The target is a TfoX/Sxy family protein from Demequina.

Target sequence: MSTSPETIAYLLEQLEPLEASAKPMFGEYCLYFDDKVVGFVCDDTMLFSPTTASDGLPEAEAYPGSKMYRVVDADLLEDSQRLRDLVTATAALRPARKPRAKRPAKS

Starting minibinder sequence: SVEATLDGQDRMLERLLAPEFARYGPNSRVSREYRRKKRRVRRAKTARERRRAQKARMNFVRDTFPNVDEDALDVLEELLGLDDDQ

This is the structural model for those sequences.
């Protein structure tokens, strides 16, 4: 399974003017806003990290074996205002990124 | 199924670790210890026991492979539900 760069470009256009970004991971993408993970794009499908902001959306694994995430269907993807609101609300409900100390180099 | 779920989780992690396993080789102490951690996850009898074994595997990976992308490891822990202690 994989997500095309074209799908990411379209998603980010739908989210304008939000300054969302995507980082490639595992052949898919992790979506960030306001320095928080807000979701993933897997198999060309946007999924929100689970928060109360996305209660009521269908649930699915983001990757086989992952916990359940909140699915953006085609109708929601085209509803850019609602999509932006969900990204913003999800980021607001997510905890700040955990700081990580640099791991020591092994000998 | 549980087996399919565990296979997917292993695939995500091992895709990230593939360059490290190529460096060490399959008979190295590092590779044998990784397989031991993997077996502990598979042998777990409860969800709590499995979660604990997965955390131990992730800690081993962080301690053993400092060049692996920390953002990717953090994302993987989230995907596996290992970060929901907080």
């Amino acid at each position: 399974m994989s997500t095309s760069p074209e799908t990411i470009a379209y998603l980010l256009e739908q989210l304008e003017p939000l300054e969302a970004s995507a980082k490639p991971m595992f052949g898919e993408y992790c979506l960030y806003f306001d320095d928080k993970v807000v979701g993933f794009v897997c198999d060309d499908t946007m999924l929100f990290s689970p928060t109360t902001a996305s209660d009521g959306l269908p649930e699915a694994e983001a990757y086989p074996g992952s916990k359940m995430y909140r699915v953006v269907d085609a109708d929601l993807l085209e509803d850019s205002q609602r999509l932006r609101d969900l990204v913003t609300a999800t980021a607001a409900l997510r905890p700040a990124r955990k700081p990580r100390a640099k791991r020591p180099a092994k000998s | 199924s549980v087996e399919a779920t565990l296979d997917g989780q292993d695939r995500m992690l091992e895709r990230l670790l593939a360059p490290e396993f190529a460096r060490y080789g399959p008979n190295s102490r590092v590779s044998r210890e990784y397989r031991r951690k993997k077996r502990r996850v598979r042998r777990a009898k409860t969800a709590r026991e499995r979660r604990r074994a997965q955390k131990a595997r992730m800690n081993f990976v962080r301690d053993t492979f400092p060049n692996v992308d920390e953002d990717a490891l953090d994302v993987l822990e989230e995907l596996l539900g290992l970060d929901d202690d907080q």

Every structure and binding effect described here is predicted by computation, not measured.

## Round 1

We make two replacements in binder helix 4, Ala72→Asn and Glu78→Asp. Ala72 grazes target Met25 and Phe26, while Glu78 hydrogen-bonds to target Ser49 and Tyr69 and pairs with Arg94. With these replacements, the binder is predicted to hold the target more firmly, and it becomes the current lead.

Asn72 hydrogen-bonds to target Lys23, which loses its salt bridge to binder Asp71, and rests on target Met25. Asp78 keeps Arg94 and gains a salt bridge and a backbone hydrogen bond with target Lys67. The shorter acid may fit better between these basic residues, though either replacement could explain the gain.

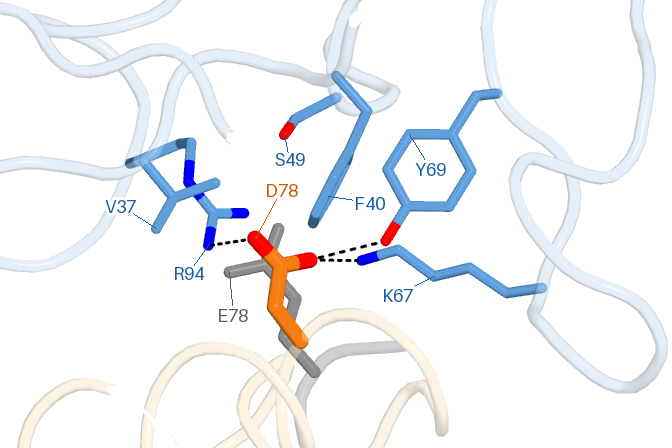
Glu78→Asp, with the old side chain gray, the new one orange, and target residues including Ser49, Lys67, Tyr69 and Arg94 blue. Throughout, dashed lines are the polar contacts of just the one model drawn; a bond that most other predictions lack is treated as absent in the text.

## Round 2

Thr5→Ser and Gly8→Thr alter binder helix 1, where Thr5 lies against target Gly65 and Gly8 brushes Pro64. Versus the current lead, this variant is predicted to be much the weaker binder.

Ser5 hydrogen-bonds to the Pro64 backbone and Thr8 meets target Tyr63. Binder Gln9 also moves to Tyr63, leaving Gly65, so the helix may sit less comfortably along this target loop.

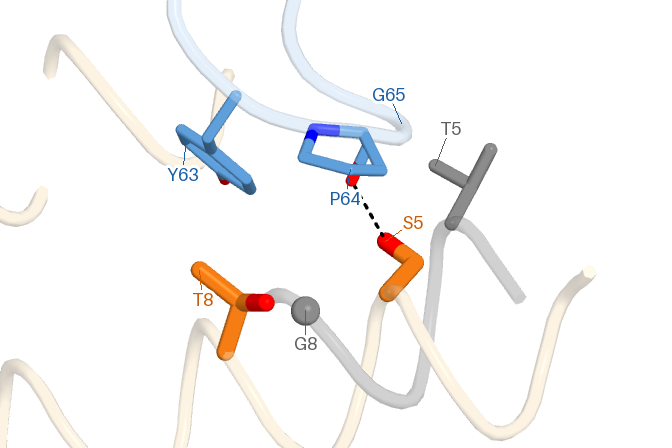
Thr5→Ser and Gly8→Thr beside target Tyr63, Pro64 and Gly65.

## Round 3

Next come Thr5→Val, at the contact with target Gly65, and Leu80→Phe, at a helix 4 position with no stable partner. Judged against the current lead, the pair confers greatly diminished predicted binding.

Val5 still touches Gly65, and Phe80 finds no partner either. Binder Leu76 gains target Phe26, while binder Asp69 loses its salt bridge to Lys23. These modest changes do not explain so large a drop.

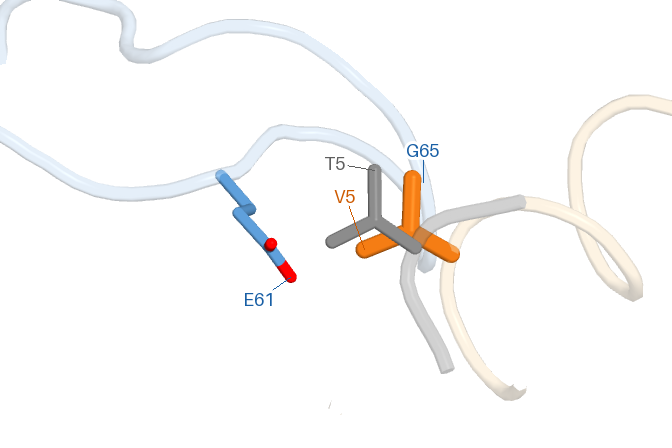
Thr5→Val with target Glu61 and Gly65.

## Round 4

This round combines Ala56→Arg in helix 3, Glu70→Leu and Leu80→Tyr in helix 4, and Asp83→Pro in the following loop. Glu70 leans on target Arg100 and Asp83 pairs with target Arg94, while Ala56 and Leu80 make no lasting contact. With all four, the binder is expected to hold the target more firmly, and we carry them forward.

Leu70 lies along target Arg100 and Arg103. Tyr80 covers target Gly65 and Ser66 and hydrogen-bonds to the Pro64 backbone, plausibly through the hydroxyl that phenylalanine lacks. Arg56 and Pro83 stay unengaged, so Leu70 and Tyr80 are the likelier contributors, although neither is tested alone.

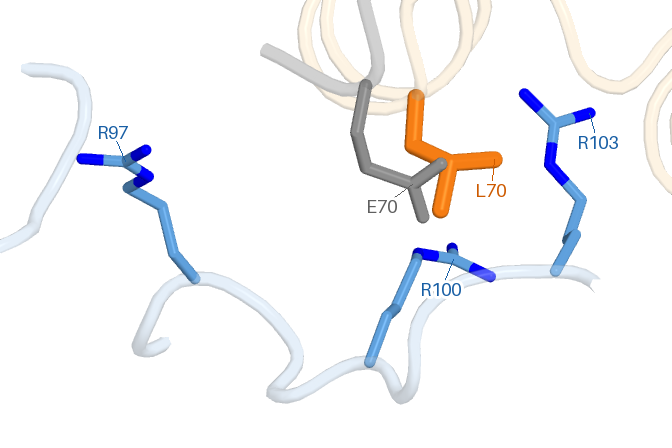
Glu70→Leu among target Arg97, Arg100 and Arg103.

## Round 5

Asp71→Ser and Asp74→Gln neutralize two helix 4 acids. Asp71 forms salt bridges with target Lys23 and Arg97, and Asp74 with Arg100. Versus the current lead, the variant is modelled as the weaker binder.

Ser71 manages a hydrogen bond to Lys23, but Gln74 scarcely reaches the arginines. Neutral side chains probably make poor substitutes for acids on such a positive surface.

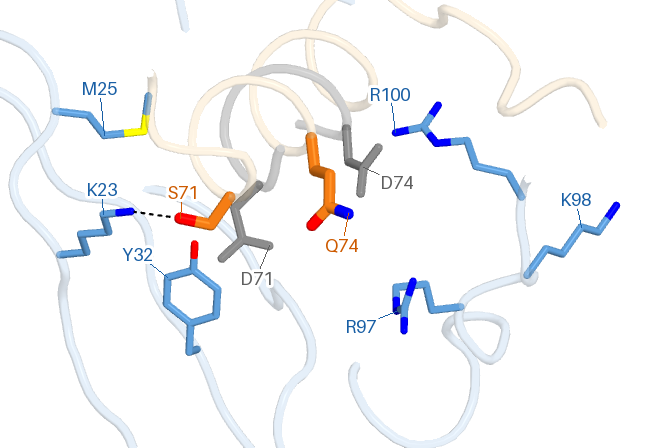
Asp71→Ser and Asp74→Gln near target Lys23, Arg97 and Arg100.

## Round 6

Here the replacements are Thr5→Leu and Arg62→Asp. Thr5 now hydrogen-bonds to the backbone of target Gly65. Arg62, in helix 3, sits against the like-charged target Arg100 and makes a backbone hydrogen bond to Arg103. Judged against the current lead, they confer diminished binding in the prediction.

Leu5 touches target Ser66, and Asp62 forms a salt bridge with Arg100. However, binder Phe65, Pro66 and Val68 lose their backbone bonds to Arg103, and the lost hydrogen bonding may outweigh the better charge match.

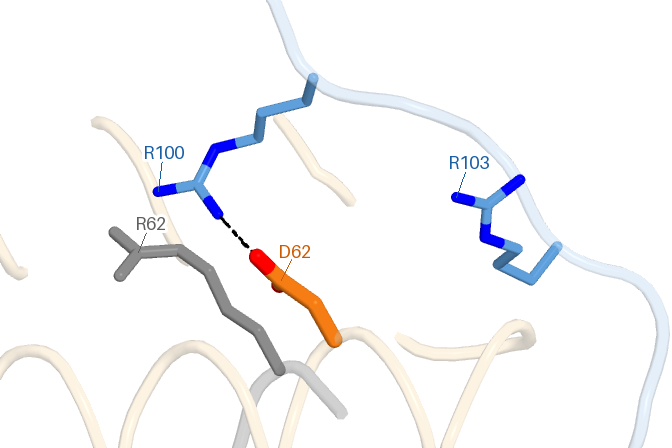
Arg62→Asp with target Arg100 and Arg103.

## Round 7

Leu76→Trp and Tyr80→Leu both fall in helix 4. Leu76 skims target Phe26, and Tyr80 engages the target loop from Pro64 to Ser66. With this pair, the binder is predicted to hold the target far less firmly than the current lead does.

Trp76 settles against Phe26 and Leu80 against target Tyr63, but the hydrogen bond to Pro64 disappears, as does binder Thr5's bond to Gly65. I suspect the missing tyrosine, though the bulky tryptophan may contribute.

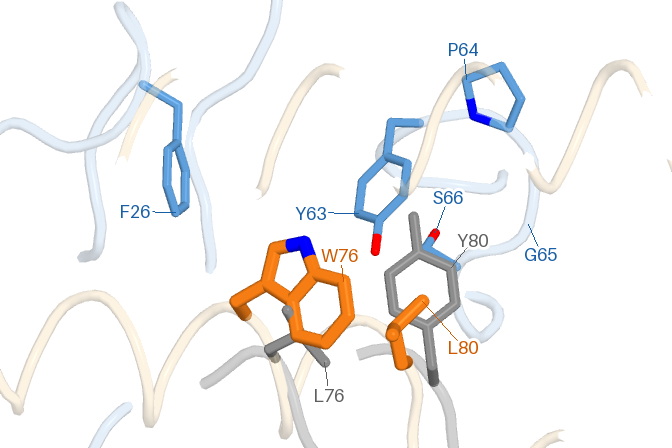
Tyr80→Leu and Leu76→Trp with target Phe26 and Tyr63 through Ser66.

## Round 8

We try Leu16→Ile, Asp63→Asn, Asn72→Asp and Asp74→Pro. Leu16, in helix 1, contacts target Phe26, and Asp63, in helix 3, just reaches Lys106. Asn72 rests on target Met25 and Phe26, and Asp74 pairs with Arg100. Versus the current lead, this is expected to be a much weaker binder.

The binder shifts on the target. Asp72 gains a salt bridge to target Lys23, but Ile16 nearly loses Phe26, Asn63 has no partner, and Pro74 only brushes target Val37. Proline removes a charge and probably distorts helix 4.

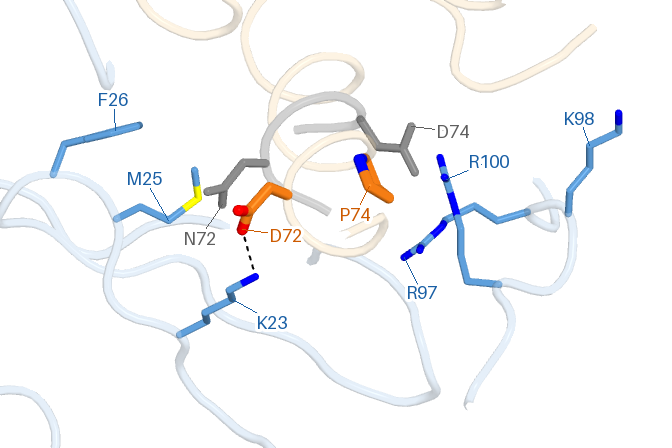
Asn72→Asp and Asp74→Pro near target Lys23, Met25, Phe26 and Arg100.

## Round 9

Arg15→Pro changes a helix 1 residue lying on target Phe26, and Val75→Glu a helix 4 residue seated on target Met25 and Phe40. Judged against the current lead, they confer sharply diminished computed binding.

No reliable bound arrangement emerges, so we have only chemistry to go on. Burying a carboxylate against hydrophobic strand residues is likely costly, as is putting proline in a helix.

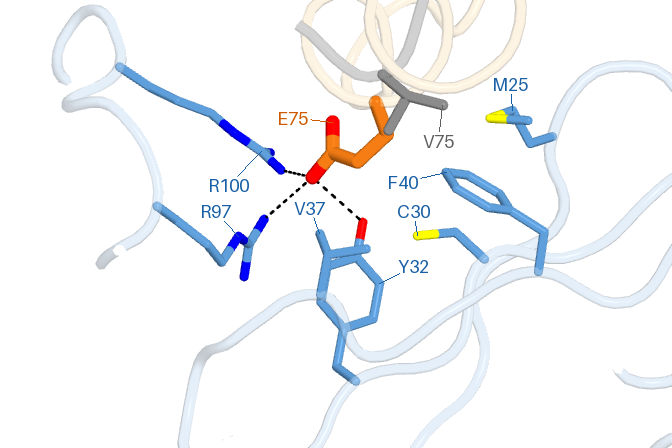
Val75→Glu with target Met25, Cys30, Tyr32, Val37 and Phe40.

## Round 10

The replacements are Arg62→Tyr, Phe65→Tyr, Asp69→Tyr and Leu79→Thr. Binder Arg62 and Phe65 make backbone bonds to target Arg103, and binder Asp69 pairs with Lys23. Leu79, in helix 4, nestles among target Phe40, Tyr63, Ser66 and Tyr69, its backbone bonded to that of Lys67. With these four, the modelled binder holds the target much less firmly than the current lead.

Its placement is too uncertain to read contacts. Small, polar threonine probably fills the aromatic pocket poorly, and the acid facing Lys23 is gone too.

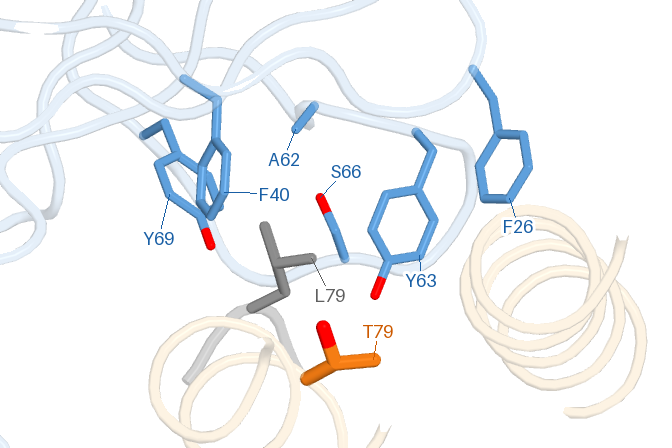
Leu79→Thr among target Phe26, Phe40, Tyr63, Ser66 and Tyr69.

## Round 11

Phe65→Glu and Pro66→Tyr sit in the binder loop before helix 4. Both original residues make backbone hydrogen bonds to target Arg103, and Pro66 also touches Lys106. Versus the current lead, the variant is predicted to be far weaker.

Neither new residue keeps hold of the target, and binder Arg62 also releases Arg103. The phenylalanine and the rigid proline may be shaping the turn that positions helix 4.

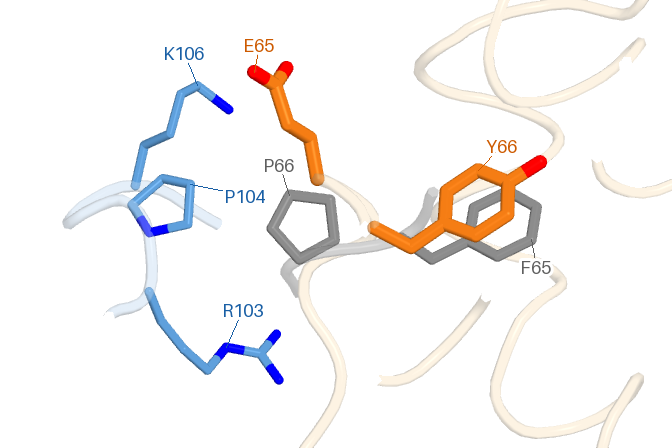
Pro66→Tyr and Phe65→Glu beside target Arg103, Pro104 and Lys106.

## Round 12

Leu70→Ala and Val75→Ala shorten two helix 4 side chains, the first lying along target Arg100 and Arg103, the second on Met25 and Phe40. Judged against the current lead, they are expected to confer diminished binding.

Ala70 loses touch with the target, and the binder's nearby backbone bonds to Arg103 go as well. Ala75 still meets target Met25 and Phe40, along with Cys30. The likely cost is less buried hydrophobic surface at one or both sites.

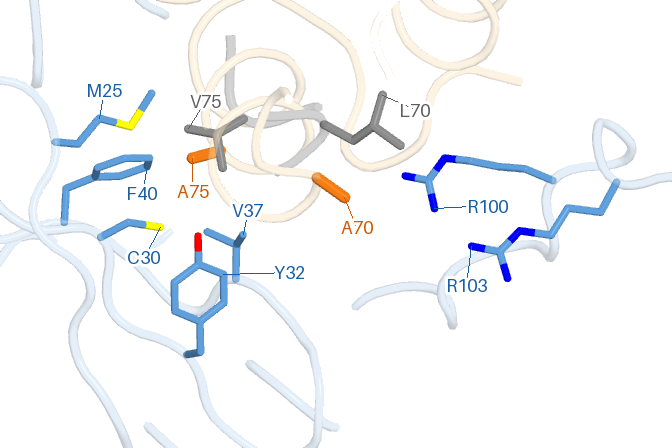
Val75→Ala and Leu70→Ala with target Met25, Cys30, Phe40, Arg100 and Arg103.

## Round 13

Now Asp78→Tyr accompanies Tyr80→Leu. Asp78 bridges target Lys67 and Arg94, while Tyr80 lies over target Pro64 to Ser66. With both replaced, the binder's predicted hold is far looser than the current lead's.

The complex cannot be modelled with confidence. Tyrosine cannot supply the aspartate's salt bridges, nor leucine a side-chain hydrogen bond, so this end of helix 4 probably loses its anchoring.

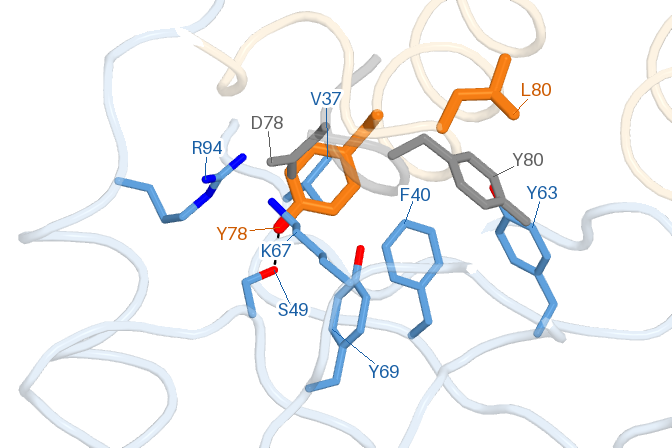
Asp78→Tyr and Tyr80→Leu near target Tyr63, Lys67, Tyr69 and Arg94.

## Round 14

This variant carries Leu16→Ser, Val68→Glu, Asp69→Gln and Leu79→Phe. On the target, Leu16 touches Phe26, Val68 makes a backbone bond to Arg103, Asp69 pairs with Lys23, and Leu79 occupies the aromatic pocket. Versus the current lead, it is computed to be a much weaker binder.

There is no trustworthy pose to inspect. Phenylalanine may be the wrong shape for the pocket, but losing the leucine at Phe26 or the acid at Lys23 could matter as much.

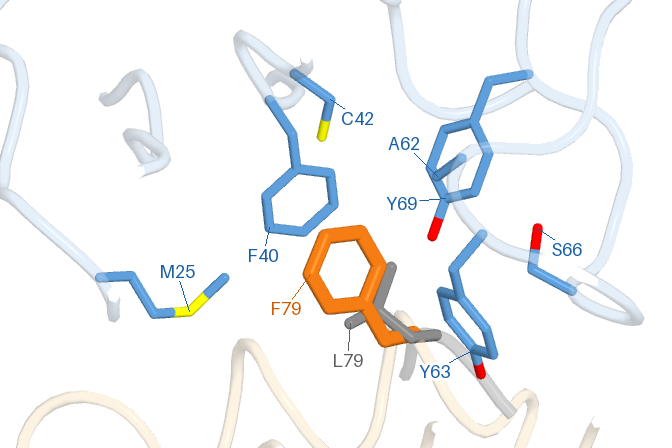
Leu79→Phe with target Met25, Phe40, Tyr63, Ser66 and Tyr69.

## Round 15

We combine Thr5→Ser, Met12→Phe, Val68→Leu and Tyr80→Arg. Thr5, Val68 and Tyr80 hydrogen-bond to target Gly65, Arg103 and Pro64 respectively, and Met12, in helix 1, spans target Phe26 and Tyr63. Judged against the current lead, the set confers greatly reduced predicted binding.

The binder finds no well-defined position. A rigid ring may not fit where flexible methionine does, and Arg80 would bring positive charge toward an already basic surface.

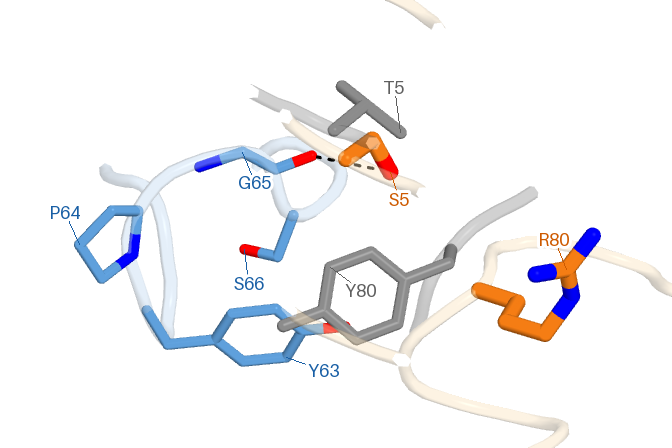
Tyr80→Arg and Thr5→Ser beside target Tyr63, Pro64, Gly65 and Ser66.

## Round 16

Thr5→Ser and Gly8→Thr come up again, now with Thr5 bonded to the backbone of target Gly65 and Gly8 just brushing Pro64. With this pair, the binder is predicted to hold the target more firmly, and it takes over as the current lead.

Ser5 makes only glancing contact, while Thr8 rests on Pro64. Binder Asp71 gains target Arg100 and Val75 gains Phe26, although binder Arg15 leaves Phe26 and Arg62 releases Arg103. In round 2 the same pair fares badly, with Thr8 on target Tyr63. The difference must trace to the round 4 replacements, perhaps to Tyr80 steadying this same target loop.

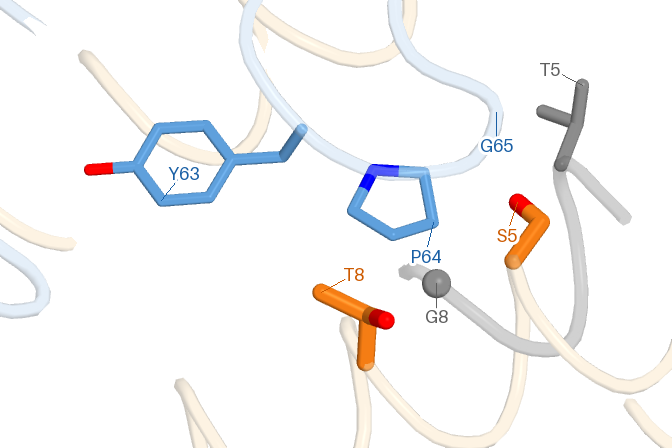
Thr5→Ser and Gly8→Thr with target Tyr63, Pro64 and Gly65.

## Round 17

The replacements are Thr8→Tyr, Arg62→Pro, Asp71→Glu and Gly81→Ser. Thr8 sits on target Pro64, Arg62 is now unengaged, Asp71 pairs with target Lys23, Arg97 and Arg100, and Gly81, just past helix 4, grazes Lys67. Versus the current lead, the variant is expected to be far weaker.

The pose moves. Tyr8 meets target Tyr63, Ser81 hydrogen-bonds to Lys67, Glu71 keeps Lys23 and Arg97 but not Arg100, and Pro62 has no partner. Binder Met12, Asn72 and Val75 lose target Tyr63, Met25 and Phe26 respectively, suggesting that the larger side chains or the helical proline unsettle the central packing.

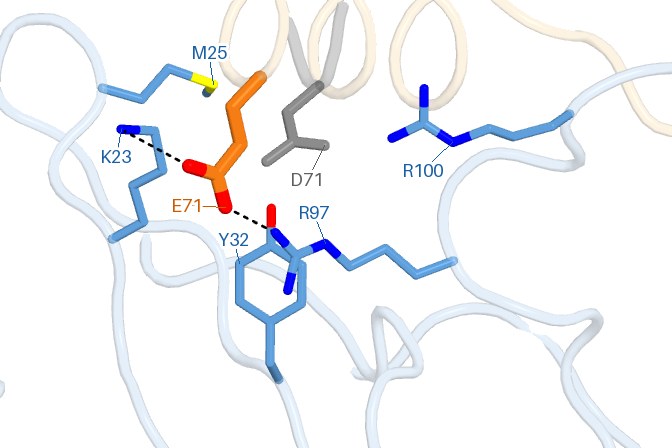
Asp71→Glu near target Lys23, Arg97 and Arg100.

## What the predictions favor

The best design comes from round 16 and is predicted to bind far better than the start. It carries Thr5→Ser, Gly8→Thr, Ala56→Arg, Glu70→Leu, Ala72→Asn, Glu78→Asp, Leu80→Tyr and Asp83→Pro.

Final sequence: SVEASLDTQDRMLERLLAPEFARYGPNSRVSREYRRKKRRVRRAKTARERRRAQKRRMNFVRDTFPNVDLDNLDVLEDLYGLPDDQ

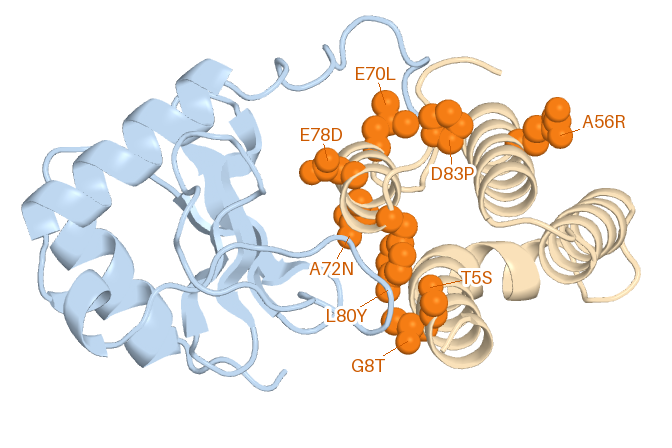
The whole final complex, with the target pale blue, the binder pale orange, and side chains that differ from the start as orange spheres.

Because replacements always come in groups, preferences at single positions are inferences. The predictions favor a hydrophobic center carried by helix 4: valine at binder position 75 on target Met25, Phe26 and Phe40, and leucine at 79 among target Phe26, Phe40, Tyr63 and Tyr69. Binder Met12, Leu16, Asn72 and Leu76 complete the packing around Phe26.

Around that center they favor aspartates at binder positions 69, 71 and 78, facing target Lys23, Lys67, Arg94, Arg97 and Arg100. The target's Pro64 to Ser66 loop suits a tyrosine at binder position 80, which both packs and hydrogen-bonds. Serine at 5 with threonine at 8 is favored only once the round 4 replacements are present.

The predictions disfavor variants that neutralize the helix 4 acids, charge or shrink Val75, resize Leu79, replace Tyr80, alter the binder's Phe65 and Pro66 together, or put proline inside a helix.